# Shaping a minibinder for an F420-dependent oxidoreductase

The starting design is a helical minibinder of 94 residues. Its target is a TIGR03668 family PPOX class F420-dependent oxidoreductase from a Dehalococcoidia bacterium, possibly just one domain of it.

Target sequence: MPRDTLTDEETRFVRRARVARLGTASAGGQPNVVPVCFELLDGRIYIGLDSKPKSVAHLRLRRVRNILENPRVSFLVDWYDDDWSRLGYVMITASATLDLQESERGRAIFALRSKYPQYLRLLPDDAPVIRVTPIRVSSWGNTDDDD

Starting binder: SDEEDYEELEEAFEDYKEGKISRKQLKHVISVVKYGEDNEEFPYLMAKYSTEEMYKLVIDFIKKQIERFKDNKELVEIIKEVLEEWEKALKAVQ

Predicted complex (target, then binder):
Amino acid sequence: MPRDTLTDEETRFVRRARVARLGTASAGGQPNVVPVCFELLDGRIYIGLDSKPKSVAHLRLRRVRNILENPRVSFLVDWYDDDWSRLGYVMITASATLDLQESERGRAIFALRSKYPQYLRLLPDDAPVIRVTPIRVSSWGNTDDDD
Amino acid sequence: SDEEDYEELEEAFEDYKEGKISRKQLKHVISVVKYGEDNEEFPYLMAKYSTEEMYKLVIDFIKKQIERFKDNKELVEIIKEVLEEWEKALKAVQ
Repeated sequence: MPRDTLTDEETRFVRRARVARLGTASAGGQPNVVPVCFELLDGRIYIGLDSKPKSVAHLRLRRVRNILENPRVSFLVDWYDDDWSRLGYVMITASATLDLQESERGRAIFALRSKYPQYLRLLPDDAPVIRVTPIRVSSWGNTDDDD
Repeated sequence: SDEEDYEELEEAFEDYKEGKISRKQLKHVISVVKYGEDNEEFPYLMAKYSTEEMYKLVIDFIKKQIERFKDNKELVEIIKEVLEEWEKALKAVQ
């Protein structure tokens, strides 16, 4: 049976990671995969976006355009090591949205700033946030790092 | 490149002078033009550098902006305001 929630071990593995990979696709199916900062909160994943004004420049992130056309996304956290006793991954099929209630967006920004203190100055209070909601979660390898 | 970042800042300043963006929005561009979410390497920088190190990188580029735009008195005054705010933030994390 597919599961839509992370185990405690998978949650710790995902939270320890500093960079993940977000996969998105246009309505026509063209994929795009990018590295992201993120935080896991209440079983959902939150990704902060730059709030630069639209008129400056074309801050037209492919991931955002794709999500607006097609909410189906993939989220991968992996750790490669040549010592295979240490490598593992958590792979998440999910849906994504930028349409968050303000209180949820505020909590996400607080969580992101807690994980990445650099965001205290780099991620403003009005930043848009992507919410990623897991549909199917799987993992393999050592997701319970003993160090 | 630095030159692409300077071009983006010049465009933001022109938009500011035309009233298309606010002073606060221009100040945000000054802060994040080099080190922001629209750079695909940004997550790796956030993972590599401590808060203090990252703030020093931001401050270093703001100082480069001052030198690059030294003949634009109005823009430099705004950039210096941003620099002062960042230097206070750096002291708070040291």

All structures and binding outcomes here are predicted from modelled complexes, not measured.

The binder's first two helices and adjoining loops meet the target's D50–P53 loop. Its third helix lies across target V19, P35–C37 and Y116–Y119, while its last two reach target P117–L122. Each variant alters the parent, the best design so far. Changes always refer to binder residues.

## 1. V58T+E85A

Problem: V58 grazes target L122, and E85 grazes target R121. What is the likely effect of V58T+E85A?

Solution: Likely a large loss in binding, so the parent stays. A85 still brushes R121, but T58 and binder M54 lose touch with L122. A polar threonine may weaken this hydrophobic patch, or the missing charge near R121 may matter.

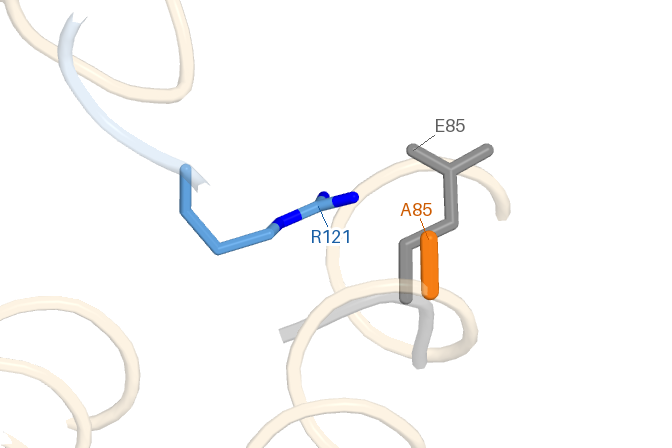
E85A beside target R121, with the old side chain gray, the new one orange and target residues blue. These views use one predicted model apiece and draw its polar contacts as dashes; some don't hold up in repeat predictions, and the text doesn't count them.

## 2. P43E

Problem: P43 nestles against target V19, P35, V36 and C37. If we introduce P43E, does binding go down?

Solution: Yes, predicted binding drops sharply, and the change is discarded. The binder can no longer be placed reliably. A charged side chain probably suits this nonpolar patch poorly.

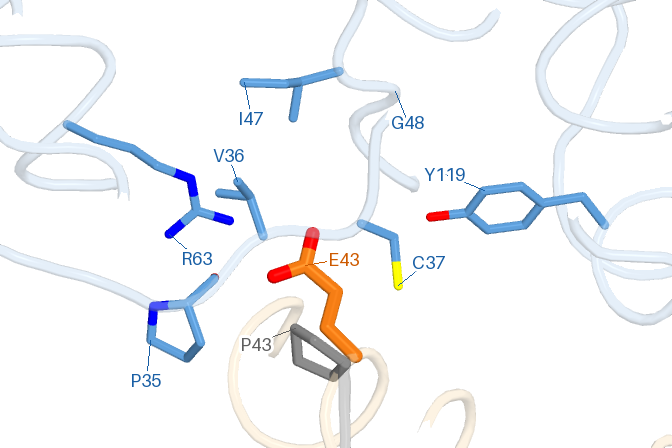
P43E with target residues including P35, V36, C37 and R63.

## 3. Q25V+V33Y

Problem: Q25 rests on target P53, and V33 skims target K52. Should we expect Q25V+V33Y to leave binding intact, or change it?

Solution: Expect a change for the worse, so the parent remains. V25 keeps P53 and Y33 leans on K52, but binder I21 leaves P53. The pair may shift how the binder cradles this loop.

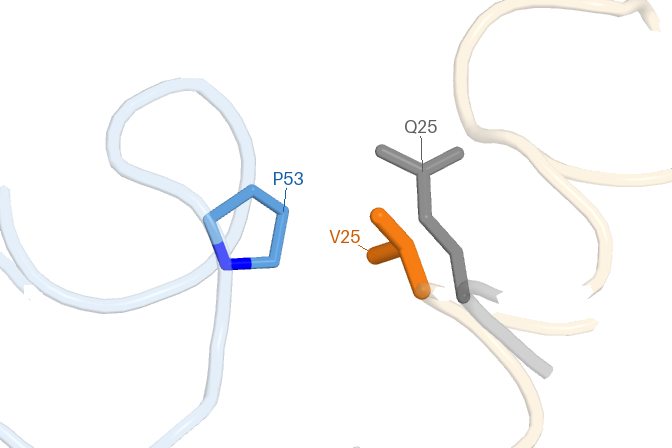
Q25V beside target P53.

## 4. Y55W+I79L

Problem: Y55 lies against target Q118 and R121, while I79 has no lasting target contact. Should we worry that Y55W+I79L might wreck binding?

Solution: No, it should enhance it, and this variant becomes the parent. W55 keeps both contacts and hydrogen-bonds to the Q118 backbone, although binder P43 loses target C37. The indole NH plausibly explains the gain, but L79, still off the interface, could contribute.

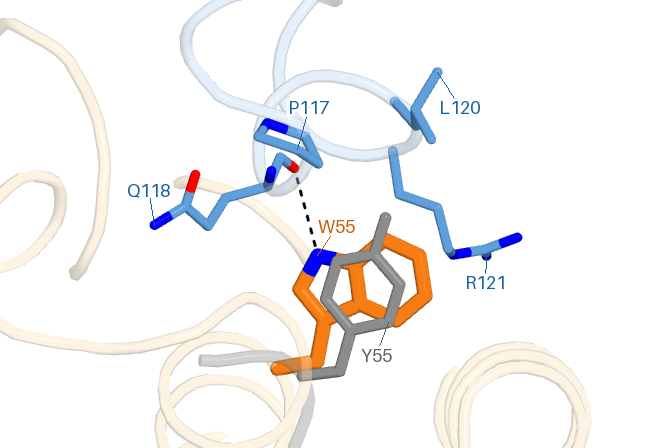
Y55W among target P117, Q118, L120 and R121.

## 5. P43I

Problem: P43 now touches target V19, P35 and V36. Tighter or looser binding after P43I?

Solution: Much looser, by prediction, so proline stays. I43 keeps those neighbors and adds target C37, so the contacts do not explain the loss. Proline's compact, rigid ring may matter more than hydrophobicity alone.

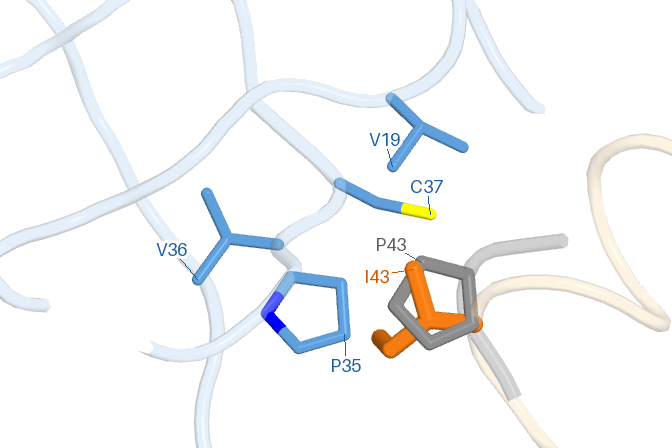
P43I with target V19, P35, V36 and C37.

## 6. V32G+M46L

Problem: V32 touches target K52. M46 sits among target C37, Y116, Q118 and Y119, with a backbone hydrogen bond to Q118. What is the likely effect of V32G+M46L?

Solution: Likely a large loss in binding, and neither change is kept. L46 retains those contacts and G32's backbone hydrogen-bonds to K52, but binder T51 loses target Q118. Glycine may loosen its helix, or branched leucine may fit less well than flexible methionine.

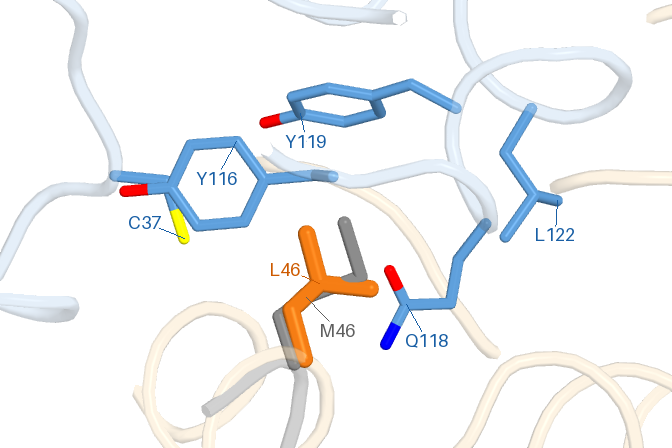
M46L among target C37, Y116, Q118, Y119 and L122.

## 7. Q25S+V32W

Problem: Q25 meets target P53, and V32 meets target K52. If we introduce Q25S+V32W, does binding go down?

Solution: Yes, it falls steeply in the model, and the parent stands. S25 loses P53, while W32 trades K52 for target L122. Binder W86 leaves L122, T51 leaves target Q118, and W55 loses its hydrogen bond. Crowding by W32 is plausible, though the shortened S25 may share responsibility.

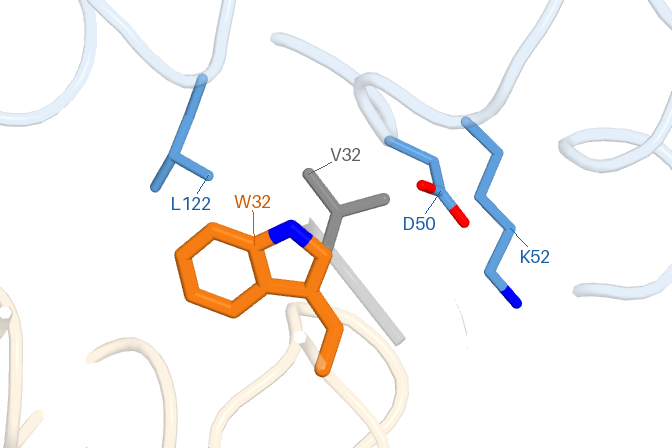
V32W with target D50, K52 and L122.

## 8. V32G+W55Y

Problem: V32 contacts target K52, while W55 contacts target Q118 and R121 and hydrogen-bonds to the Q118 backbone. Should we expect V32G+W55Y to preserve binding, or change it?

Solution: Expect it to worsen, so the parent is retained. G32 only brushes K52, and Y55 keeps both neighbors without the hydrogen bond, while binder P43 regains target C37. This fits a benefit from tryptophan, though glycine clouds the comparison.

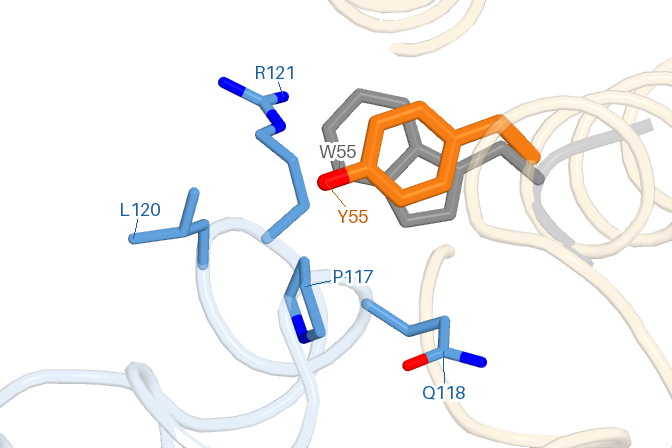
W55Y among target P117, Q118, L120 and R121.

## 9. P43F

Problem: P43 sits against target V19, P35 and V36. Should we worry that P43F might wreck binding?

Solution: Yes, binding is predicted to worsen greatly, and proline remains. The model finds no dependable placement for the binder. Glutamate, isoleucine and phenylalanine are all larger and lack proline's backbone constraint, so limited room or helix geometry could explain all three losses.

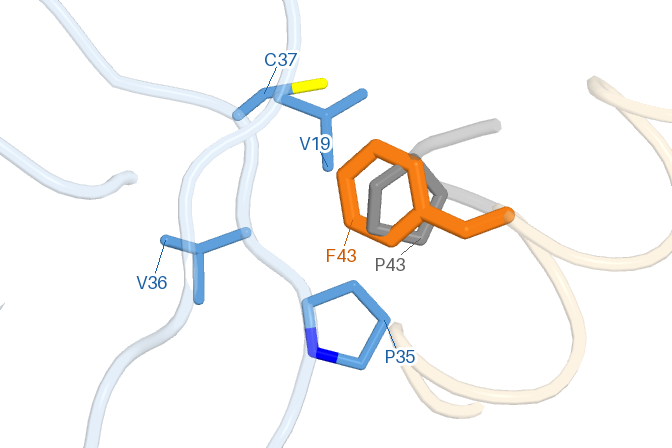
P43F with target V19, P35, V36 and C37.

## 10. Q65L

Problem: Q65, in the fourth helix, makes no lasting target contact. Tighter or looser binding after Q65L?

Solution: Tighter, the model predicts, making this the new parent. L65 also stays off the interface, so contacts offer no explanation. Leucine may stabilize the binder's own fold.

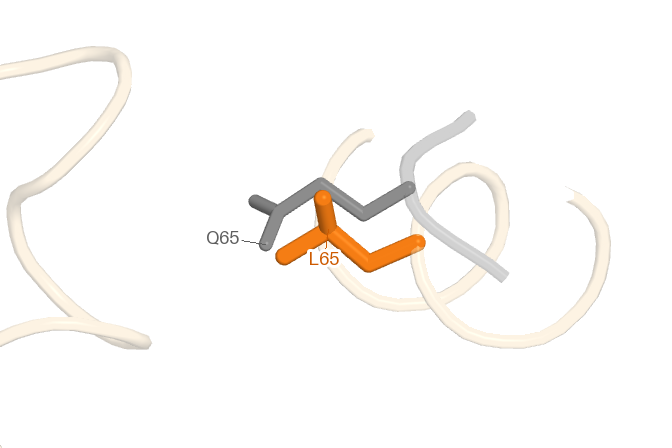
Q65L, with no target residue near enough to draw.

## 11. E14K

Problem: E14, in the first helix, has no persistent target contact. What is the likely effect of E14K?

Solution: Likely no real change in binding, so the parent stays. K14 finds no partner either, and binder V32 loses a contact with target L122. Charge here seems to matter little.

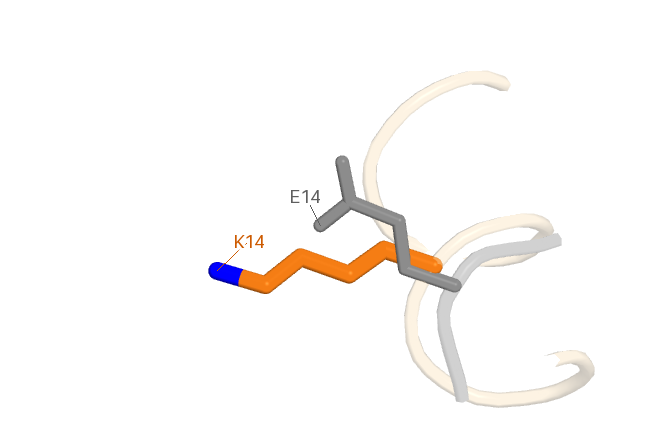
E14K, with no target residue within drawing range.

## 12. E37M

Problem: E37 lies along target G48–D50, makes backbone hydrogen bonds with target D50 and R63, salt-bridges R63 and hydrogen-bonds to target Y119. If we introduce E37M, does binding go down?

Solution: No, predicted binding holds about steady, and the parent is kept. M37 rests against target L49, D50, Y119 and L123, while binder T51 gains a hydrogen bond to the target Q118 backbone. These contacts may offset the lost polar bonds.

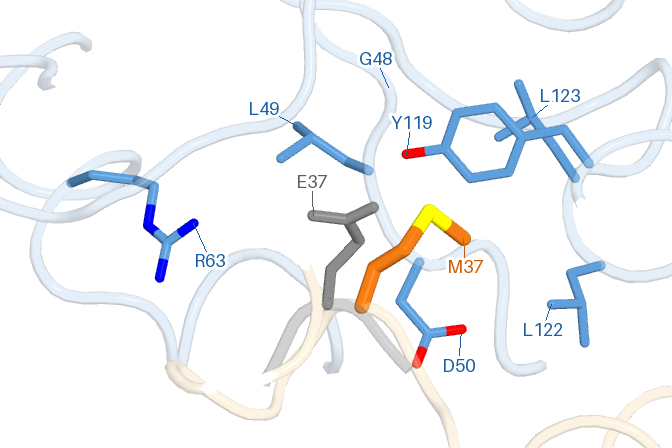
E37M with target residues including L49, D50, R63, Y119 and L123.

## 13. D38E+E85P

Problem: D38 salt-bridges target K52 near the like-charged target D50, and E85 grazes target R121. Should we expect D38E+E85P to leave binding intact, or change it?

Solution: Expect it to stay about the same, so neither change carries forward. E38 keeps both charge interactions and reaches target L61, while P85 still brushes R121. Retaining the salt bridge may explain the tolerance, and glutamate at 85 appears dispensable here.

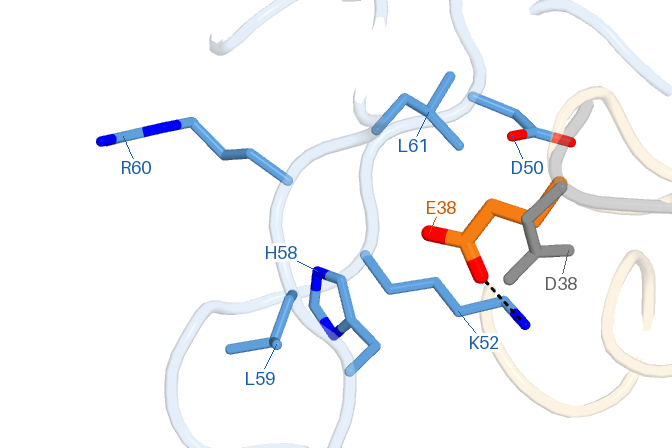
D38E with target residues including D50, K52 and L61.

## 14. E40P+Y49L

Problem: E40 skims target P35, and Y49 hydrogen-bonds to target Q118 through the backbone. Should we worry that E40P+Y49L might wreck binding?

Solution: No, it should improve it, and the variant becomes the parent. P40 has no lasting target contact, while binder L49 preserves the backbone bond. Binder H28 gains a hydrogen bond to target S51, as V32 and F42 leave target L122. Proline may stiffen its loop, but either change could drive the gain.

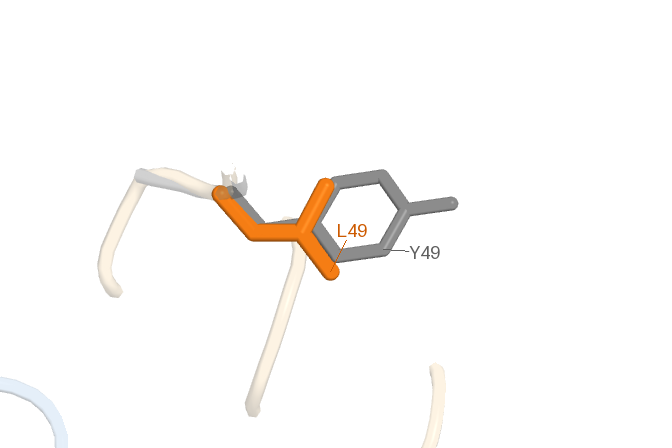
Y49L, with no target residue close enough to show.

## 15. G36A

Problem: G36, in a loop, lightly touches target D50. Tighter or looser binding after G36A?

Solution: Looser, according to the model, so glycine stays. A36 presses against D50, and binder F42 and W55 gain target L122. However, hydrogen bonds disappear between binder H28, E37 and W55 and target S51, D50 and Q118, respectively. The added methyl probably nudges the loop out of position.

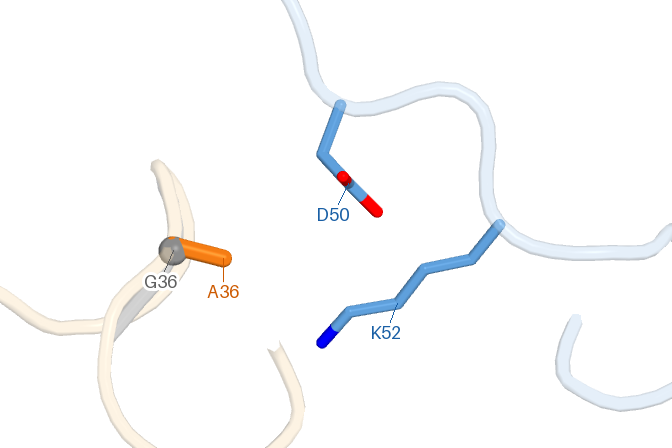
G36A beside target D50 and K52.

## 16. D38V+A47I

Problem: D38 salt-bridges target K52 near target D50, and A47 brushes target R18 and V19. What is the likely effect of D38V+A47I?

Solution: Likely a large loss in binding, leaving the parent in place. I47 sits more firmly against R18 and V19, but V38 forfeits the salt bridge. Binder I21 and V29 leave target P53, and D15 loses a hydrogen bond to target S55. The missing charge may unsettle this loop, though isoleucine's bulk could also contribute.

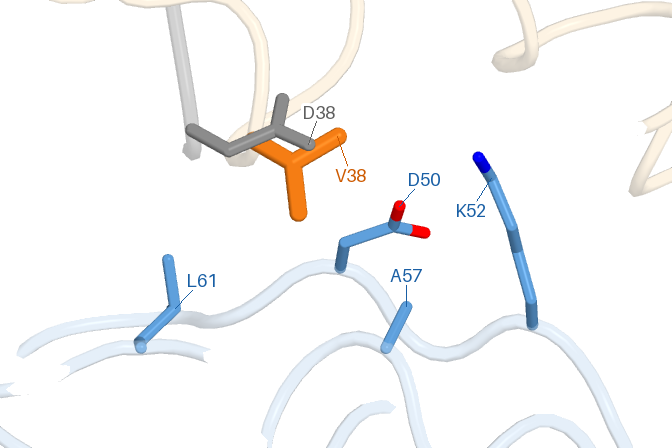
D38V with target D50, K52, A57 and L61.

## What the predictions favor

The best design carries E40P+Y49L+Y55W+Q65L+I79L. It is predicted to bind far better than the start, with a confidently modelled interface.

Final binder: SDEEDYEELEEAFEDYKEGKISRKQLKHVISVVKYGEDNPEFPYLMAKLSTEEMWKLVIDFIKKLIERFKDNKELVEILKEVLEEWEKALKAVQ

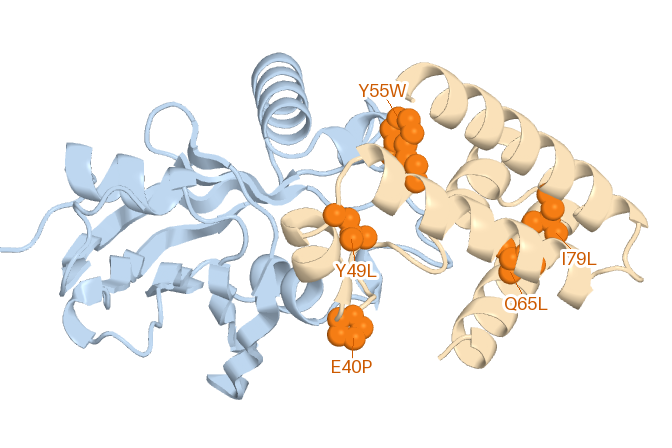
The final complex, with the target pale blue, the binder pale orange and side chains that differ from the start shown as orange spheres.

The predictions favor proline at binder 43, against target V19, P35 and V36, and glycine at 36 beside target D50, the two preferences tested most directly. Paired changes suggest methionine at 46 among target C37 and Y116–Y119, tryptophan at 55 to bond with the target Q118 backbone, and an acid at 38 for target K52. They also support keeping Q25 against target P53, and valines at 32 and 58 near target K52 and L122.

Binder position 37 accepts glutamate or methionine, and leucine at 65 helps predicted binding from outside the interface. The models argue against larger residues at 36 or 43 and, less certainly, against glycine or tryptophan at 32 or losing the charge at 38.